# Side-chain requirements of a minibinder against a tail assembly chaperone

A phenylalanine, flanked by leucines and prolines, is the most distinctive residue of the largely helical site studied here on a tail assembly chaperone protein. The binder is a 94-residue minibinder that faces it mainly with its second and third helices. Structures and outcomes alike come from computation, not measurement.

Target sequence: MTKNLTLPSGKTATIRDGKGKDLLQAQIKAKNSEEIPYALIAELCEIEGQNLVYEDILEMDLSDVIALQAEISGKFPQSLTAKA

Starting binder: SNSNRLVSSNVLKPILAGDKAEAEAAIAALEAEIEAAGGATDRDREYLMILKYFANLFEGLSKAMDKDPTVKATAVPKVEQLGRNLRELVRAFN

Here is the predicted structure of the unmutated complex.
Amino acid sequence: MTKNLTLPSGKTATIRDGKGKDLLQAQIKAKNSEEIPYALIAELCEIEGQNLVYEDILEMDLSDVIALQAEISGKFPQSLTAKA
Amino acid sequence: SNSNRLVSSNVLKPILAGDKAEAEAAIAALEAEIEAAGGATDRDREYLMILKYFANLFEGLSKAMDKDPTVKATAVPKVEQLGRNLRELVRAFN
Repeated sequence: MTKNLTLPSGKTATIRDGKGKDLLQAQIKAKNSEEIPYALIAELCEIEGQNLVYEDILEMDLSDVIALQAEISGKFPQSLTAKA
Repeated sequence: SNSNRLVSSNVLKPILAGDKAEAEAAIAALEAEIEAAGGATDRDREYLMILKYFANLFEGLSKAMDKDPTVKATAVPKVEQLGRNLRELVRAFN
């Protein structure tokens, strides 16, 4: 399932549903722990139809990044409730 | 039981505050409690990994908002959403 989002800048983004393994991949790809949230955006999102590397995400408008992070982080509880 | 899910509230405050050092210490204490209680399941490891993600997220956000008040003013609804997402994560785990 994918979700379309209009970012504060007016750019369009597509966000796919993520799983815990996508966060693990982001951890592997990020050069340090501080960049893991940006690597996860690169794993799950296309910006203007392009799949960017996380270094490109570091250059995006901060308000756009925050909007993406809010959408992505809302999906994590679902993976944990499957175990409850 | 509550005894098996000790200190969940202790991770919320430092993570939400963007205090990475305190958040990492709280997460490490939780990890130690999980290991002492019989070892980490796959679910426990996923939870700990996601908590570290949130710790990094809120630290970066706190620094960015301190540098630029315009970002702080425009980001408030999304910051509140991020906080709700973290609280829901903690609730879902416990």

Each trial makes replacements in the binder and is compared with the best design so far, called the reference.

## 1. K20R, Y53P and Q81D

K20R, Y53P and Q81D together would seem to leave predicted affinity far lower, and no reliable complex emerges. Y53, in helix 2, ordinarily lies against target L23, P37, L40 and F76. Proline removes that ring and probably disrupts the helix, although changes at K20, beside target S33 and E34, and Q81, beside target A70, may contribute.

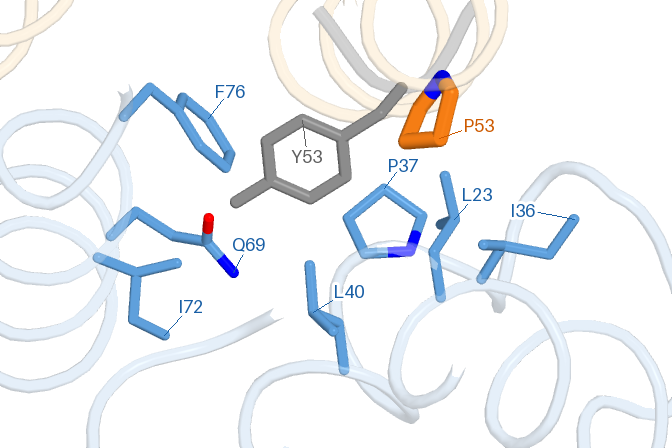
Y53P near target L23, P37, L40 and F76, with the old side chain gray, the new one orange and target residues blue. The close-ups each come from a single predicted structure, whose polar contacts are dashed; the description keeps to bonds found in a majority of the models.

## 2. E59K

The modelled grip of the E59K variant tightens, and it becomes the reference. The helix 2 glutamate sits close to the like charge of target E34, whereas lysine rests against that residue. Relief of repulsion is the likely explanation.

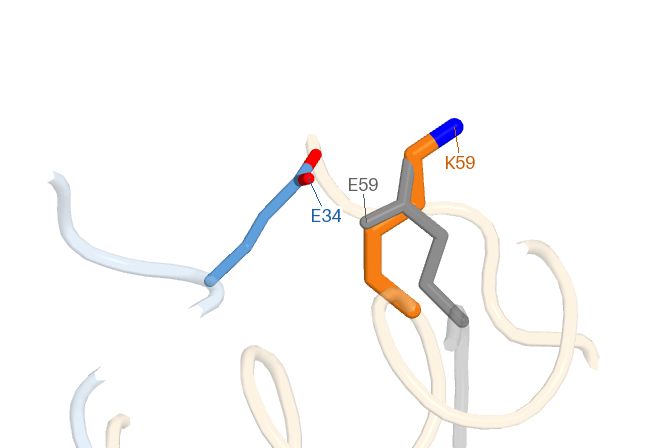
E59K beside target E34.

## 3. K20I, L57M and A75D

With K20I, L57M and A75D in place, predicted binding stays about level, and the reference stands. Methionine preserves the leucine's contacts with target P37 and Q69. D75, in helix 3, gains a hydrogen bond to target S63, while K20 and N56 lose theirs to target S33. Gains and losses may cancel.

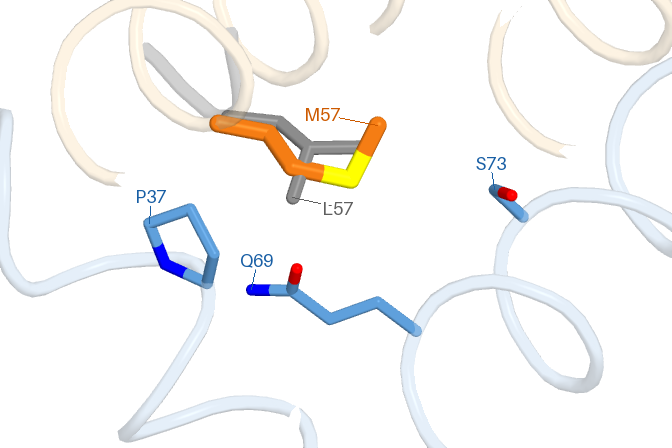
L57M with target P37, Q69 and S73.

## 4. N85I

The N85I variant is expected to bind worse. In helix 3, asparagine hydrogen-bonds to target S73 and the backbone of target A70. Isoleucine reaches target P77 but can form neither bond, which suggests that well-placed polar groups matter more here than added hydrophobic surface.

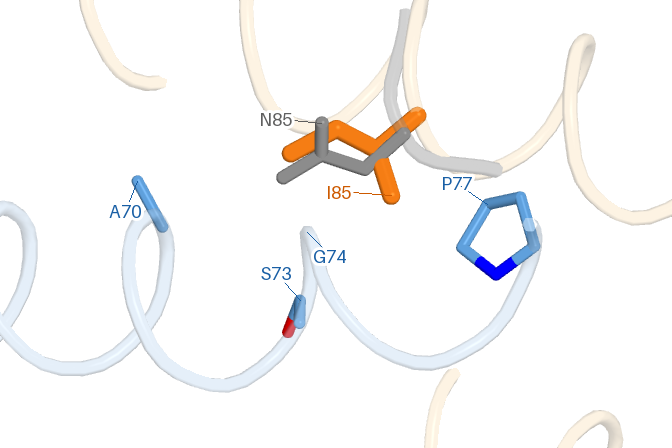
N85I among target A70, S73, G74 and P77.

## 5. I50P and M65I

The computed effect of I50P and M65I on affinity is strongly detrimental. P50 still meets target F76, and I65 only grazes target L62. However, E46 and N56 lose hydrogen bonds to target S79 and S33, as might follow if proline distorts helix 2.

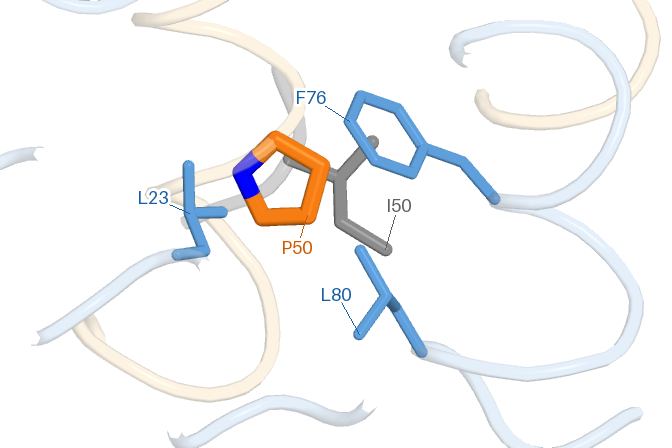
I50P near target L23, F76 and L80.

## 6. R43E

R43E would seem to lower predicted affinity. The helix 2 arginine donates a hydrogen bond to the backbone of target L80. Glutamate, shorter and unable to donate, probably suffers for that loss, and it merely brushes target K83 despite their opposite charges.

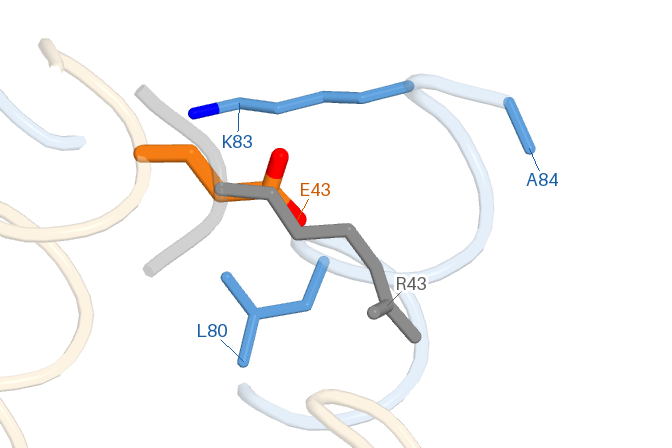
R43E near target L80, K83 and A84.

## 7. G60S, Q81E and L82I

With G60S, Q81E and L82I, the modelled grip tightens, giving a new reference. I82, in helix 3, keeps the leucine's contacts with target Q69 and A70 and adds S73. S60 lightly touches target E34 and Y38, and may steady helix 2 better than glycine. E81 approaches the like charge of target E71, so the replacements need not all help.

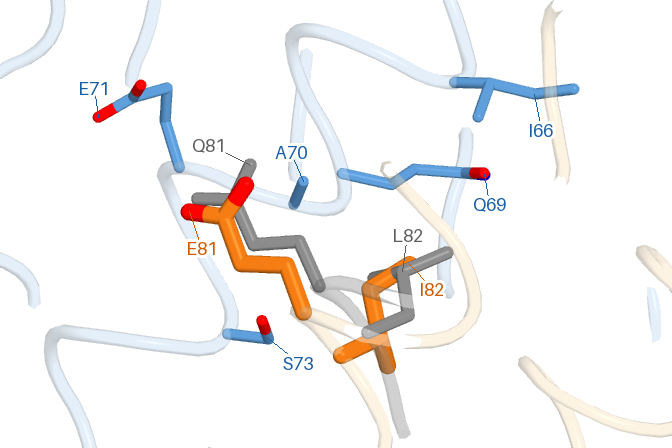
L82I and Q81E with target I66, Q69, A70, E71 and S73.

## 8. I82L and L89I

With I82L and L89I in place, predicted binding falls sharply. Restoring leucine at 82 gives up target S73, while I89, further along helix 3, retains target F76, P77 and L80. The contacts hardly explain so large a fall; branching close to the backbone may fit poorly at 89.

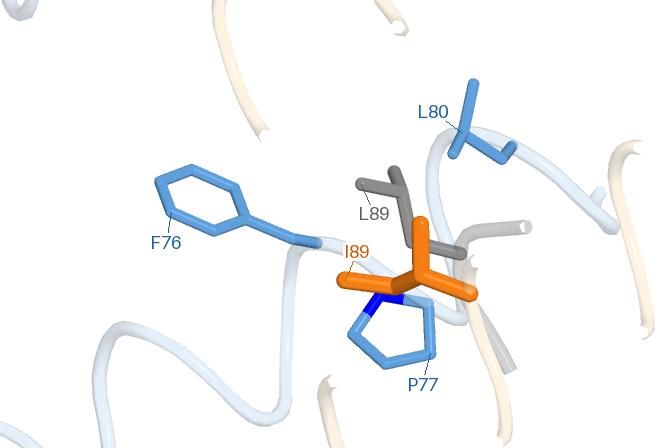
L89I against target F76, P77 and L80.

## 9. L57I

The L57I variant is predicted to bind less well. Leucine spans target P37 and Q69, but isoleucine reaches only P37, and binder I82 slips from target S73. Since the two side chains are isomers, shape is the probable cause.

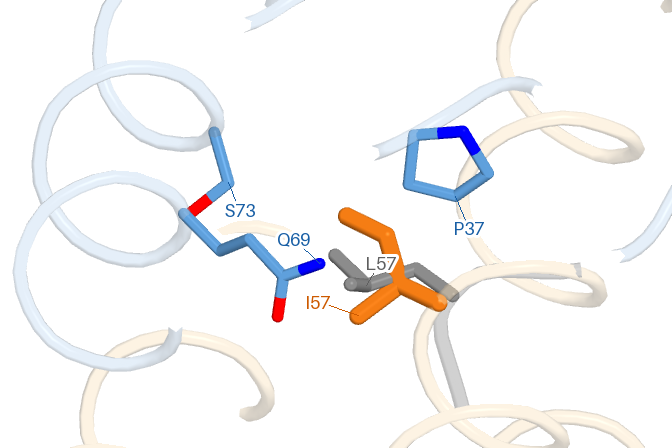
L57I with target P37, Q69 and S73.

## 10. Y47H, N56D and A75L

The expected effect of Y47H, N56D and A75L is detrimental. H47 stays on target L80, and D56 stays on target S33 and P37, though it brings negative charge near target E34. L75 extends to target L62 and S63, but binder V71, K78 and I82 lose contacts. The blame cannot be assigned.

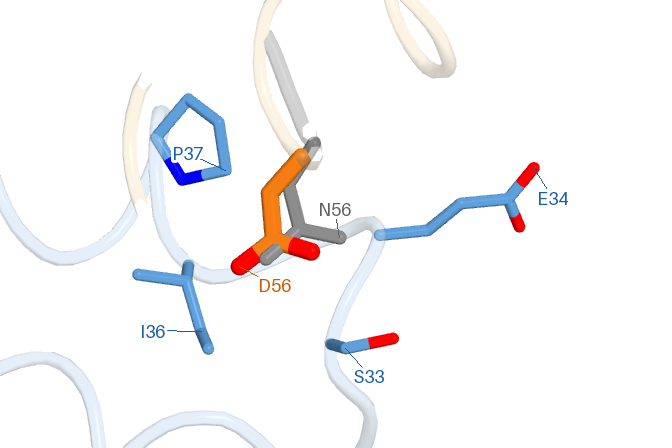
N56D near target S33, E34, I36 and P37.

## 11. L89M

L89M would seem to leave predicted affinity about where it was, and it is not retained. Methionine covers target F76, P77 and L80 as leucine does, presumably because its flexible, nonpolar chain adapts to the same space.

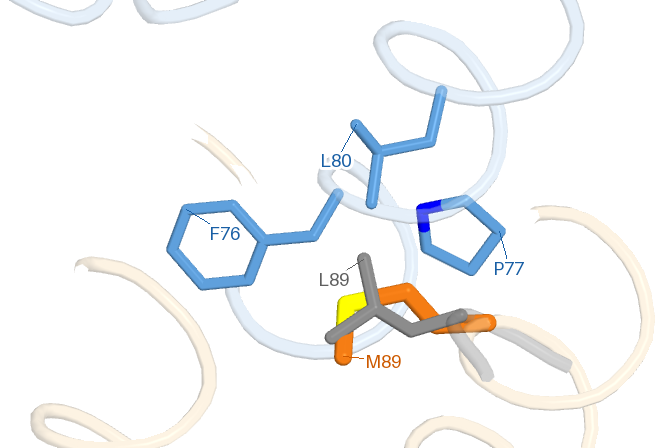
L89M against target F76, P77 and L80.

## 12. I50V and L61Y

The modelled grip of the variant carrying I50V and L61Y loosens greatly. Both helix 2 positions keep their partners, target F76 and I66 respectively, and Y61 even hydrogen-bonds to target Q69. Binder A64 leaves target L62, but the contacts explain little. Valine may underfill its place, or tyrosine crowd its own.

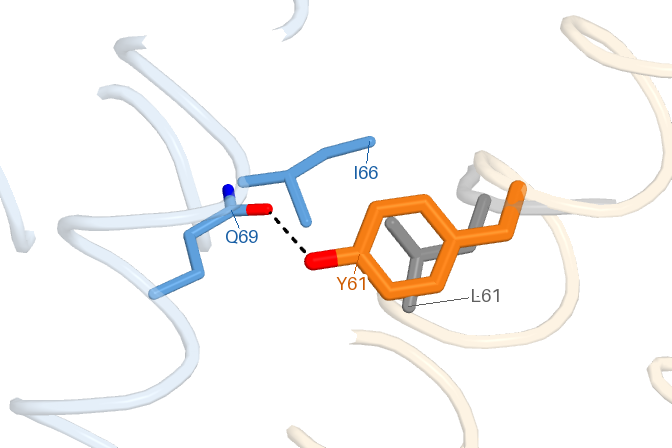
L61Y beside target I66 and Q69.

## 13. L57F and L61F

With L57F and L61F in place, computed binding falls steeply. F57 loses target P37 and F61 remains on target I66, while binder A75 and I82 lose target I66 and S73 respectively. Rigid rings one turn apart may be too bulky for helix 3 to settle alongside.

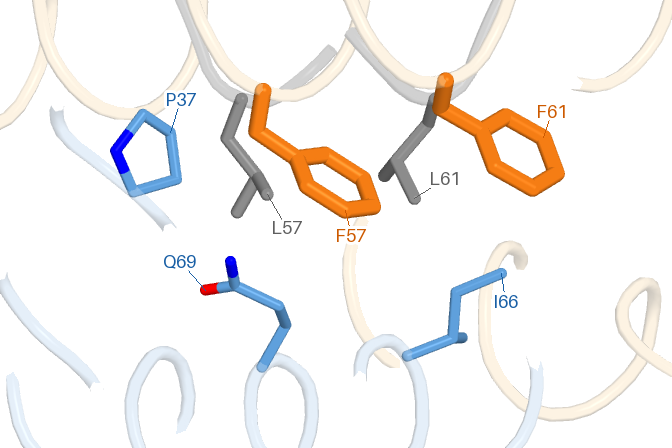
L57F and L61F with target P37, I66 and Q69.

## 14. D19G and A75D

The variant with D19G and A75D is expected to bind better and becomes the reference. Position 19, in helix 1, makes no lasting target contact in either form. D75 keeps the alanine's contact with target I66 and hydrogen-bonds to target S63. Binder Y53 gains a hydrogen bond to target Q69, and K59 a salt bridge to target E34. A75D is the more direct explanation, but it is not isolated, and trial 3 includes it without net gain.

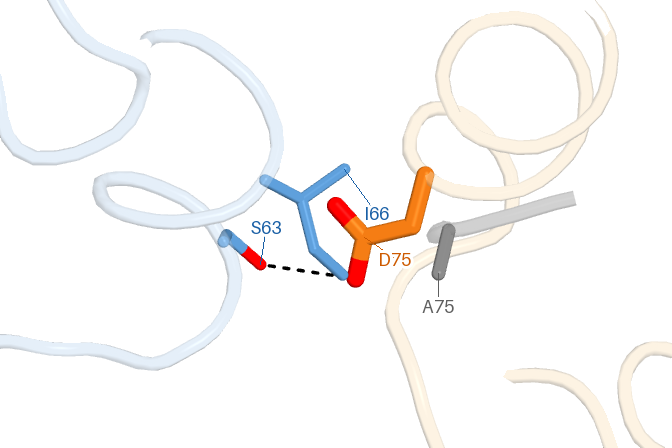
A75D beside target S63 and I66.

## 15. D75Y, N85T and L89F

The predicted effect of D75Y, N85T and L89F is severely detrimental. Y75 gains target L62 but forfeits the hydrogen bond to target S63, and the shorter T85 loses the asparagine's bonds to target A70 and S73. F89 keeps the leucine's partners. The lost polar anchors of helix 3 probably contribute.

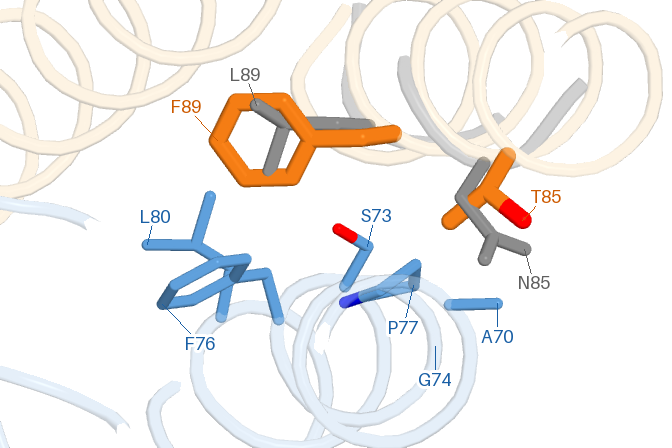
L89F and N85T with target A70, S73, F76, P77 and L80.

## 16. L57Y, K59R and I82H

L57Y, K59R and I82H would seem to leave predicted affinity much lower, with no dependable binding arrangement to inspect. Arginine preserves the charge facing target E34. Suspicion therefore falls more on the polar rings, which replace aliphatic side chains that both lie against target Q69.

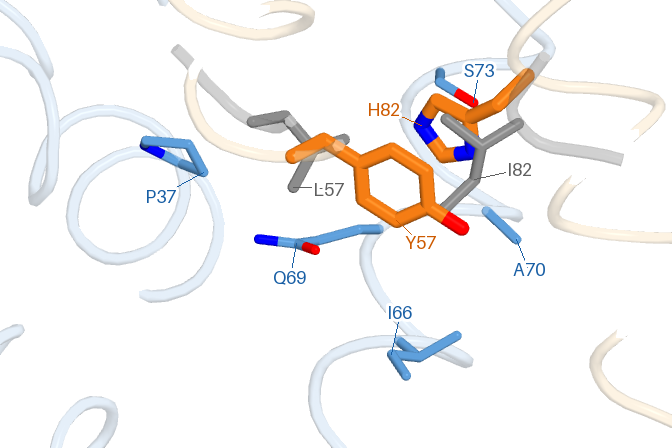
I82H and L57Y near target P37, Q69, A70 and S73.

## 17. E46D, N56Q and N85Q

With E46D, N56Q and N85Q, the modelled grip loosens drastically. D46 loses the hydrogen bond to target S79 and the salt bridge to target K83. Q56 no longer holds target S33, and Q85 touches target S73 without the asparagine's hydrogen bonds. Each replacement preserves the functional group but alters its reach, so geometry appears decisive.

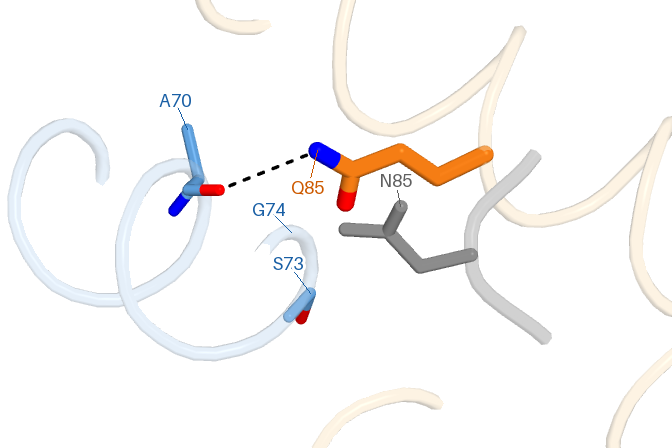
N85Q near target A70, S73 and G74.

## 18. K78E

With K78E in place, predicted binding stays roughly level, and the reference is kept. This helix 3 side chain remains on target I66 and exchanges target A67 for A70. These partners are nonpolar, which may explain why reversing the charge matters little.

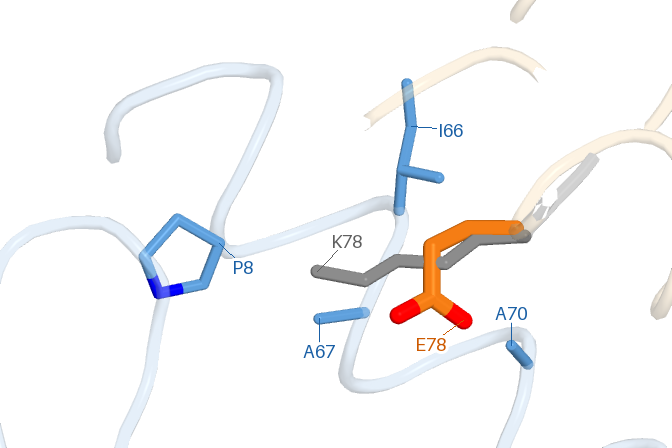
K78E with target P8, I66, A67 and A70.

## The final design and what the predictions favor

The best design is that of trial 14, which carries D19G, E59K, G60S, A75D, Q81E and L82I. Its interface is modelled with confidence, and it is predicted to bind far better than the start.

Final binder: SNSNRLVSSNVLKPILAGGKAEAEAAIAALEAEIEAAGGATDRDREYLMILKYFANLFKSLSKAMDKDPTVKATDVPKVEEIGRNLRELVRAFN

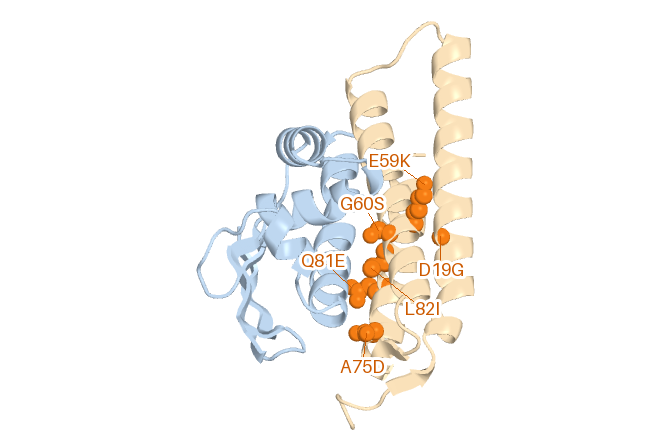
The final complex, with the target pale blue, the binder pale orange and side chains that differ from the start as orange spheres.

The predictions favor a nonpolar center. Binder Y53, I50 and L89 surround target F76, with methionine an acceptable substitute at 89. Leucine at 57 spans target P37 and Q69, and isoleucine at 82 lies against target Q69 and A70.

Around this center, they favor polar side chains of the right length: N85 for target A70 and S73, N56 for target S33, E46 for target S79 and K83, and D75 for target S63. Lysine at 59 suits target E34, whereas position 78 accepts either charge.

Single replacements argue against glutamate at 43 or 59 and isoleucine at 57 or 85. Combined replacements suggest, less certainly, avoiding proline within helix 2, aromatic rings at 57, 61 and 82, and changes of length at 46, 56 and 85.